The nanobody in this tutorial covers a patch on a bacterial response regulator receiver sensor signal transduction histidine kinase. There, a glutamate-rich helix lies beside a short strand, so negative charges, nonpolar side chains and exposed backbone sit close together.

Target sequence: MEKMNSEKIRVLLVDDEEGFRSAIARRLGKRGIFPMQAGSGEECLEILGVEPVDVVVLDVKMPGIGGIETLKIIRTSHANVQVILLTGNVAVSDGVEGIKSGAFDYLTKPVEIDHLHTKIMQAFDIRKLQQEQEKEREYRAKLEKKWLKQSALWPLEPCPPVLHMK

Starting binder: EVQLVESGGGLVQAGGSLGLSCSASGLTSRIISMGWYRQAPGKQREFVARIEVLGKIDYADTVKGRFTISRDNAKNTVYLQMNSLKPEDTAVYYCSSKDVFSRKYWGQGTLVTVSS

This is the structural model for those sequences.
């Protein structure tokens, strides 16, 4: 059995139905993923403000701000977090709106746990790639700054003379 | 794995004020909210106030304008300042907390008695 990246894959499971949420958390636990849990979109945003999270699994239909509005806030304020939506079996339009709003993917309920696990792993891979790309951009920006500082300290030399055309 | 200890309860005259505090110990780094509930004799436990980790505050309608919840994050302590107390506020006050895994923790309670 593949030893999990579980302490490295930080999942937040968001659903207002505690029984369903607990059952999913237990099944993910058998696969080495121990998700944080929120009962509302508002609680989800509180956790995101204080905990690093890689992937949010987010129910669309919840009281309060709901899943789609929560997704939009996540994309604005926590852009590196990947979101997988859970939709009702007749809510195709919610899934499409979710994708347009930047969700990684959506799944219809009832949720098959191996499929959810696969989507979580795929979303985590995208997050890792984004992190690597950001590190590369930051490194290039540091090198450019260092280069500009070094150029400002050394006088420009004239273009070398054309001395040995042979 | 979180222990909550309340203090500050006692006897106070109607119209008076009283401050409660609740200290959290144990694995407190994952707490996302702390708050207060109360239970009068023969009644169900009812919500009083809650403060969330990012500062959002909620009050029960029966205490708005009279009670103020606040928190000292460095000390993992939540406070409830109760002003303009009424005999109806007489209850055992319980501190509560919830963590990022949706686990709930309760203190042992502190008695507040408001005499007329």
């Amino acid at each position: 059995m593949e030893k999990m990246n579980s302490e490295k894959i930080r999942v937040l499971l968001v659903d207002d139905e505690e029984g369903f949420r607990s059952a999913i958390a237990r099944r993910l636990g058998k696969r080495g993923i121990f998700p944080m849990q929120a009962g509302s979109g508002e609680e989800c945003l509180e956790i995101l403000g204080v905990e690093p999270v890689d992937v949010v699994v987010l129910d669309v239909k919840m009281p309060g701000i709901g899943g789609i509005e929560t997704l939009k806030i996540i994309r604005t304020s926590h852009a590196n977090v990947q979101v997988i939506l859970l939709t009702g079996n007749v809510a195709v339009s919610d899934g499409v709106e979710g994708i347009k709003s930047g969700a990684f993917d959506y799944l219809t309920k009832p949720v098959e746990i191996d499929h959810l696990h696969t989507k979580i792993m795929q979303a985590f891979d995208i997050r890792k790639l984004q992190q690597e790309q950001e590190k590369e951009r930051e490194y290039r920006a540091k090198l450019e700054k260092k280069w500009l500082k070094q150029s400002a300290l050394w006088p420009l030399e004239p273009c070398p003379p054309v001395l040995h055309m042979k | 794995e979180v222990q909550l200890v309340e203090s500050g309860g006692g006897l106070v005259q109607a119209g008076g004020s009283l401050g409660l505090s609740c200290s959290a110990s144990g694995l407190t780094s994952r707490i996302i909210s702390m708050g207060w509930y109360r239970q009068a004799p023969g009644k169900q436990r009812e919500f009083v106030a809650r403060i969330e980790v990012l500062g959002k505050i909620d009050y029960a309608d029966t205490v708005k304008g009279r009670f103020t919840i606040s928190r000292d994050n460095a000390k993992n302590t939540v406070y409830l300042q109760m002003n303009s107390l009424k005999p109806e506020d007489t209850a055992v006050y319980y501190c509560s907390s919830k963590d990022v895994f949706s686990r709930k923790y309760w203190g042992q309670g502190t008695l507040v008695t408001v005499s007329s």

All structures and outcomes here are computed rather than measured, so read every effect on binding as a prediction.

Initially, the binder's CDR2 loop lies against the helix around target Glu46 and Val50, while CDR1 reaches target Ile47 and Glu51. CDR3 follows target Pro35, Met36 and Gln37 and also meets target Glu43 and Arg21.

## Trial 1: Positions 52 and 101

With Glu52 to Leu and Phe101 to Tyr, the binder likely ranks far above the starting design. In CDR2, Glu52 holds a negative charge near target Glu46. Leucine keeps the packing without that repulsion, and binder Val53 gains packing and a backbone hydrogen bond with the same glutamate. In CDR3, tyrosine touches target Pro35 and Met36 as phenylalanine does. Charge relief is a plausible cause, though neither substitution is tested alone. Both carry forward.

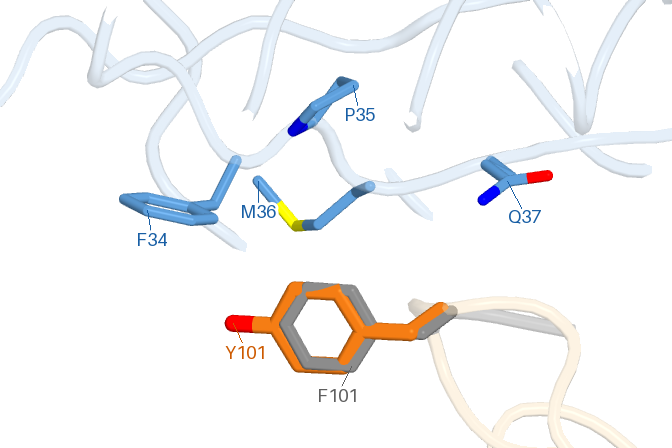
Phe101 to Tyr beside target Pro35 and Met36, with the old side chain gray, the new one orange and target residues blue. Dashes in these pictures mark polar contacts in a single prediction; the text follows the consensus of the predictions, so the two can differ.

## Trial 2: Positions 98 and 101

Following Lys98 to Arg and Tyr101 to Leu, both in CDR3, the binder is predicted to bind much less tightly than the best design so far. Arginine preserves the salt bridge to target Glu43. Leucine gains a backbone hydrogen bond to target Gln37 but leaves Pro35 and Met36, which may prefer an aromatic ring. The pair is dropped.

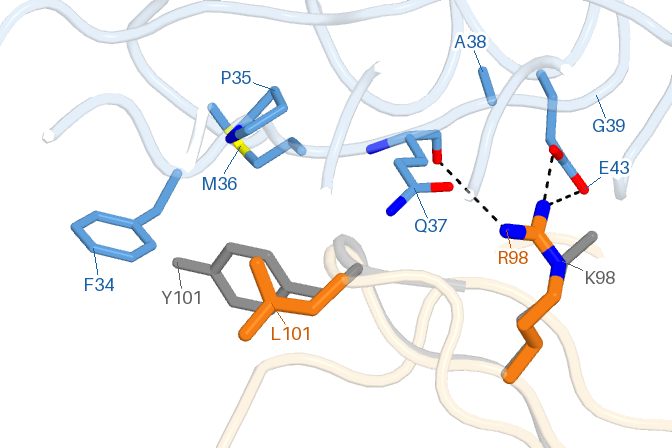
Tyr101 to Leu and Lys98 to Arg near target Pro35, Met36, Gln37 and Glu43.

## Trial 3: Positions 30 and 102

Here's the takeaway for Arg30 to Tyr and Ser102 to Trp: predicted binding deteriorates sharply. In CDR1, tyrosine touches target Val50 but gives up the salt bridge to Glu51. In CDR3, tryptophan trades a hydrogen bond with target Arg21 for one with Glu18 and covers more surface. Broader contact need not make a better design.

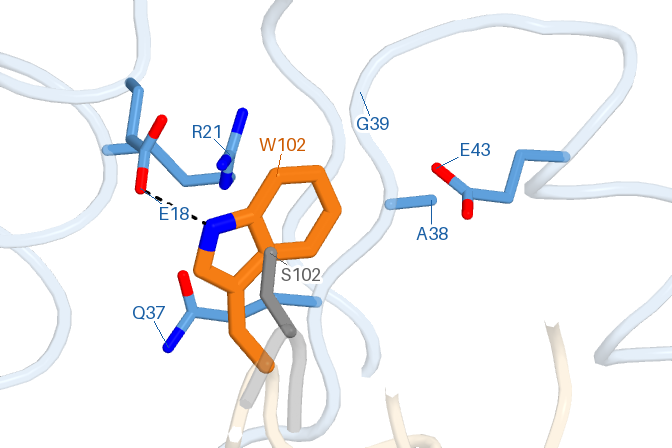
Ser102 to Trp among target Glu18, Arg21 and Gln37.

## Trial 4: Positions 52 and 102

With Leu52 to Phe and Ser102 to Pro, the binder likely ranks below the best design so far. Phenylalanine reaches target Glu43 as well as Glu46, but binder Val53 loses its hold on the latter. Proline, lacking a hydroxyl, forfeits serine's hydrogen bond to target Arg21. Either loss could matter.

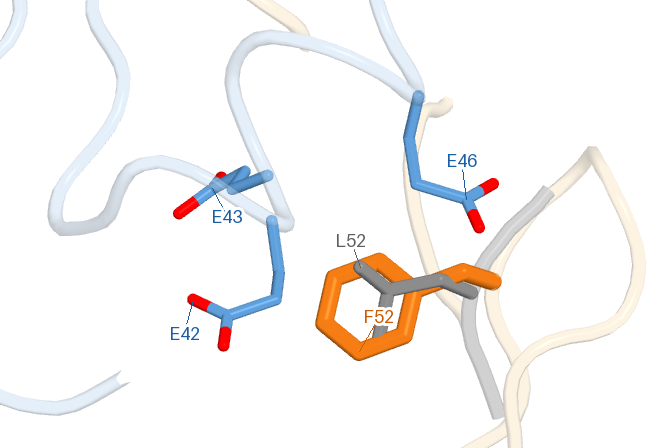
Leu52 to Phe beside target Glu42, Glu43 and Glu46.

## Trial 5: Position 53

Following Val53 to Ile, the binder is expected to bind less tightly. Isoleucine still rests on target Val50 but loses both the packing and the backbone hydrogen bond with Glu46. One extra carbon may be enough to change how CDR2 sits on the helix, and valine stays.

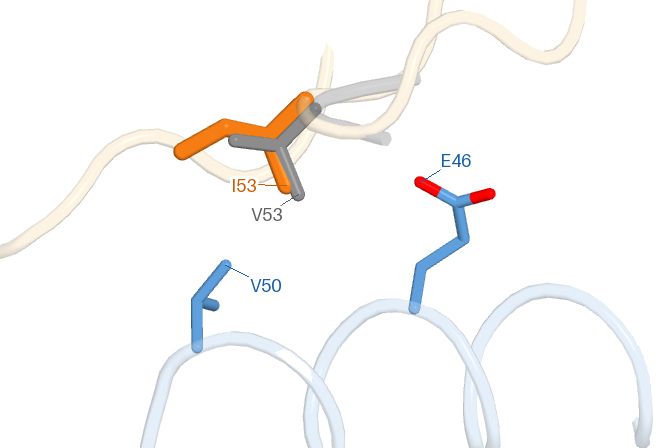
Val53 to Ile near target Glu46 and Val50.

## Trial 6: Positions 53 and 101

For Val53 to Ile with Tyr101 to Trp, the takeaway is that modelled binding weakens. Isoleucine again lets go of target Glu46, while tryptophan keeps target Met36 but loses Pro35. Since isoleucine alone is already unfavorable, tryptophan's share is unclear.

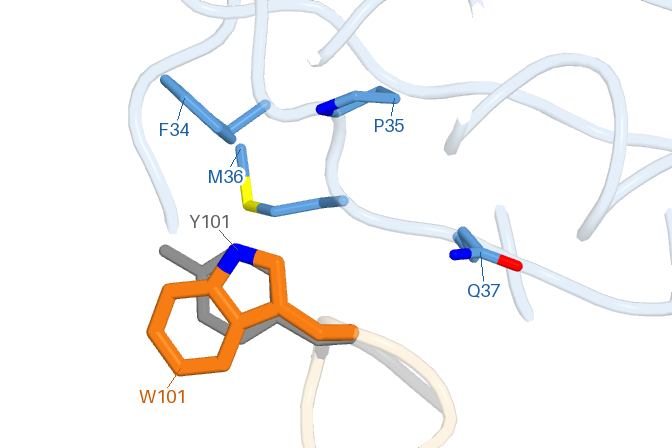
Tyr101 to Trp beside target Pro35 and Met36.

## Trial 7: Position 100

With Val100 to Ala, the binder likely ranks above the best design so far. This CDR3 residue keeps its packing on target Met36 and its backbone-to-backbone hydrogen bond with Gln37, while losing touch with Ile47. These contacts do not explain the gain. Alanine carries forward.

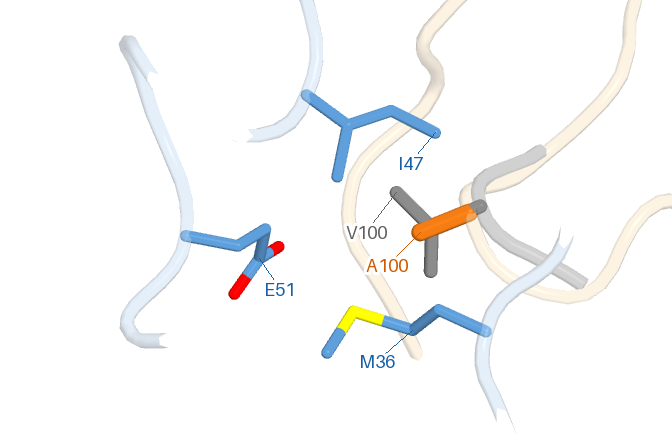
Val100 to Ala near target Met36, Ile47 and Glu51.

## Trial 8: Positions 54 and 98

Following Leu54 to Ile and Lys98 to Phe, the binder is predicted to bind far less tightly. Beforehand, Leu54 in CDR2 lies against target Glu46 and Val50, and Lys98 pairs with target Glu43. Phenylalanine cannot form that salt bridge, but the variant has no reliable modelled placement, so its contacts are unknown.

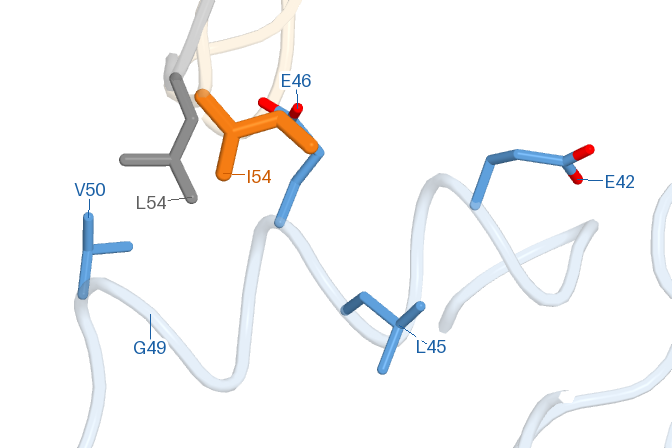
Leu54 to Ile, laid onto the earlier design's pose, near target Glu46, Gly49 and Val50.

## Trial 9: Positions 101 and 102

Here's the takeaway for Tyr101 to Val and Ser102 to Ile: computed binding falls steeply. Tyrosine's ring covers target Pro35 and Met36, and serine touches Gln37. Two side chains branched near the backbone may fit this stretch poorly, though the new complex is too uncertain to tell.

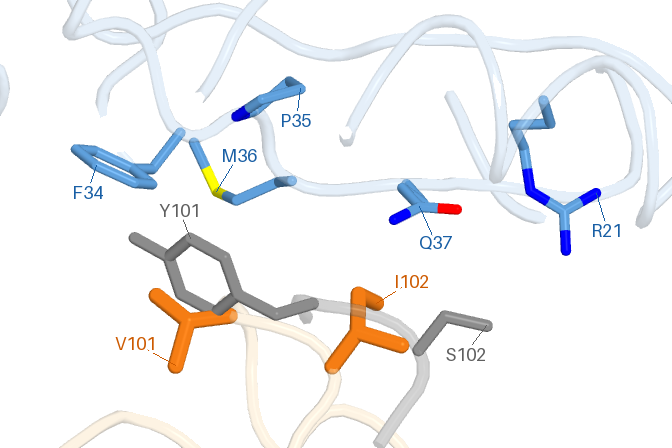
Tyr101 to Val and Ser102 to Ile near target Arg21, Pro35, Met36 and Gln37.

## Trial 10: Positions 52 and 54

With Leu52 to Phe and Leu54 to Ile, the binder likely ranks far below the best design so far. Both leucines contact target Glu46, and no dependable arrangement emerges for their replacements. Because all these side chains are nonpolar, shape is a reasonable suspect.

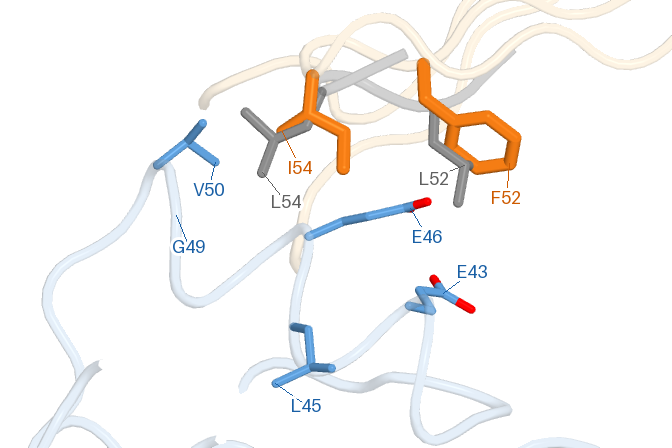
Leu52 to Phe and Leu54 to Ile along target Glu43, Glu46 and Val50.

## Trial 11: Positions 30 and 54

Following Arg30 to Thr and Leu54 to Ile, expect much weaker binding. Threonine hydrogen-bonds to target Glu51 but, being neutral, cannot replace arginine's salt bridge. Isoleucine still touches target Glu46, yet loses leucine's backbone hydrogen bond to it and the contact with Val50. Both changes may contribute.

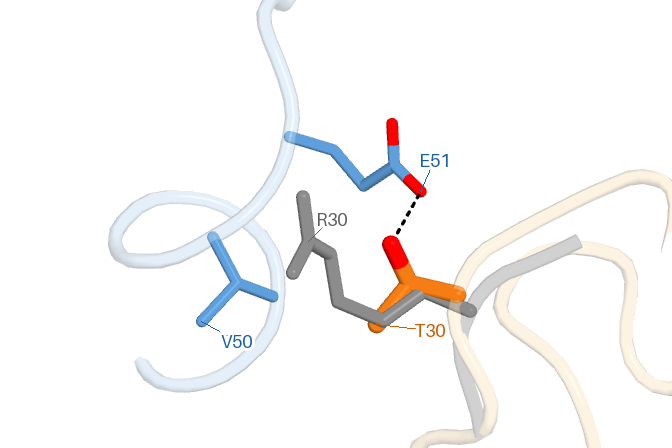
Arg30 to Thr beside target Val50 and Glu51.

## Trial 12: Positions 53 and 54

The takeaway for Val53 to Thr and Leu54 to Ala is a large drop in predicted binding. Both new residues hydrogen-bond to target Glu46, but neither retains the packing against Glu46 and Val50. This suggests that the helix needs nonpolar cover as well as hydrogen bonds.

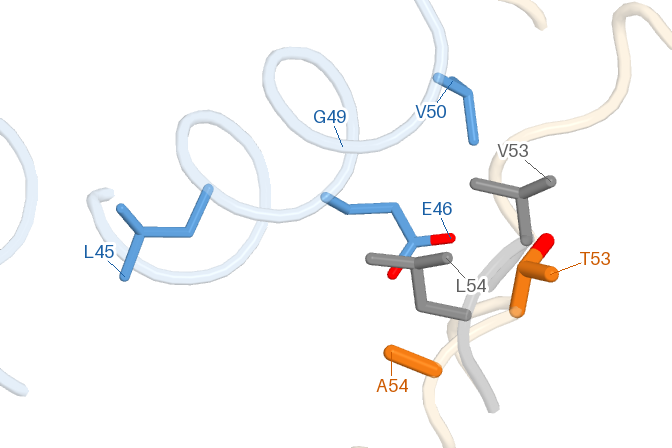
Val53 to Thr and Leu54 to Ala near target Glu46 and Val50.

## Trial 13: Positions 54 and 102

With Leu54 to Tyr and Ser102 to Pro, the binder likely falls far behind the best design so far. Tyrosine may be too bulky for leucine's place on target Glu46 and Val50, and proline may constrain CDR3 beside target Gln37. The variant cannot be placed confidently, so both ideas remain conjecture.

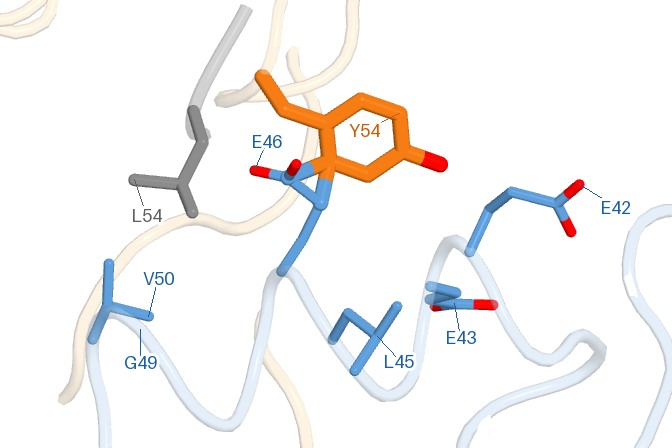
Leu54 to Tyr near target Glu46, Gly49 and Val50.

## Trial 14: Positions 56 and 100

Following Lys56 to Leu and Ala100 to Met, the binder is predicted to bind more tightly. In CDR2, leucine keeps lysine's contact with target Glu42. Methionine preserves alanine's contacts with target Met36 and Gln37 and extends to Glu51, against which binder Arg30 no longer packs. That flexible reach may help, but the two effects cannot be separated. Both substitutions carry forward.

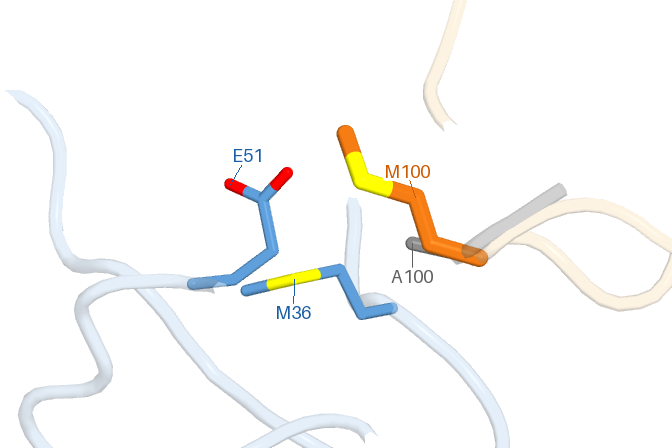
Ala100 to Met beside target Met36 and Glu51.

## Trial 15: Positions 54 and 98

Here's the takeaway for Leu54 to Asn and Lys98 to Arg: modelled binding deteriorates greatly. Asparagine puts a polar amide where leucine covers target Glu46, Gly49 and Val50. Arginine retains the charge that pairs with target Glu43, but without a trustworthy structure the cause stays open.

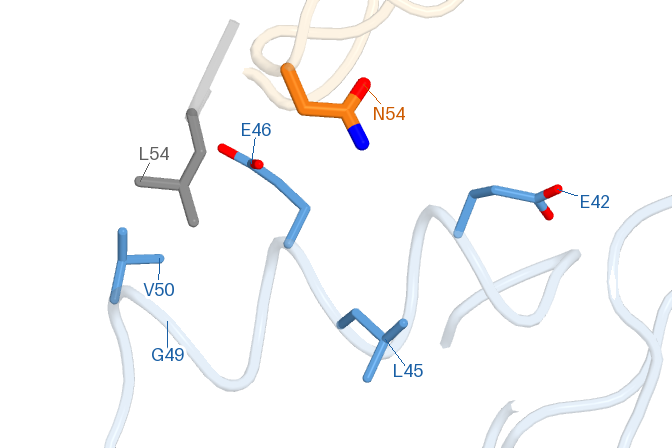
Leu54 to Asn near target Glu46, Gly49 and Val50.

## Trial 16: Position 53

With Val53 to His, the binder likely ranks far below the best design so far. Histidine keeps the backbone hydrogen bond to target Glu46 and the contact with Val50, but stops packing against Glu46. Isoleucine and threonine lose that packing too, which suggests that valine's compact, nonpolar shape matters.

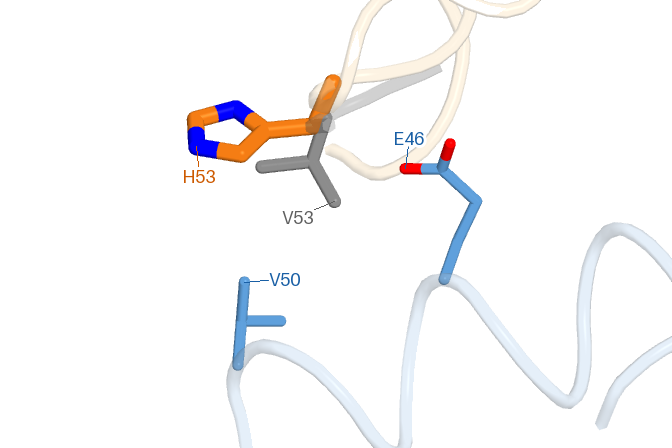
Val53 to His beside target Glu46 and Val50.

## Trial 17: Position 98

Following Lys98 to His, the binder is expected to bind about as tightly as the best design so far. A hydrogen bond and packing replace the salt bridge to target Glu43, which binder Ile32 and Leu52 now also touch. These gains may offset the lost charge pairing. Lysine stays.

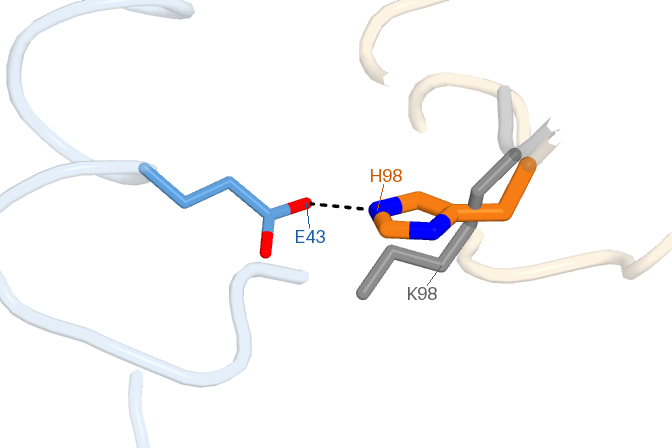
Lys98 to His beside target Glu43.

## What the predictions favor

The best design overall comes from trial 14 and is predicted to bind far better than the start. Its net substitutions are Glu52 to Leu, Lys56 to Leu, Val100 to Met and Phe101 to Tyr.

Final binder: EVQLVESGGGLVQAGGSLGLSCSASGLTSRIISMGWYRQAPGKQREFVARILVLGLIDYADTVKGRFTISRDNAKNTVYLQMNSLKPEDTAVYYCSSKDMYSRKYWGQGTLVTVSS

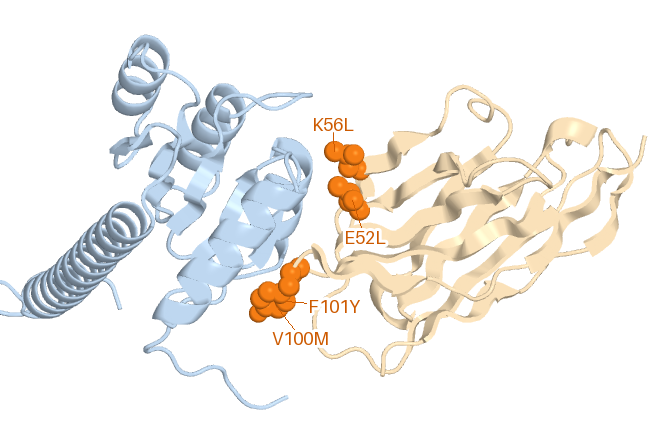
The final complex, with the target pale blue, the binder pale orange and side chains that differ from the start as orange spheres.

Although the target helix is acidic, the predictions favor covering it with nonpolar side chains: binder Leu52, Val53 and Leu54 around target Glu46, with binder Leu56 nearby. On the flanks, they favor binder Arg30 opposite target Glu51, and lysine or histidine at binder position 98 opposite target Glu43. Along the strand, they favor methionine or alanine at binder position 100, backbone-bonded to target Gln37, followed by the binder's aromatic Tyr101 and small, polar Ser102.

The clearest thing to avoid is enlarging binder Val53. On the evidence of paired substitutions only, the predictions also discourage a negative charge at binder position 52, removing the ring at 101, and replacing Arg30, Leu54 or Ser102.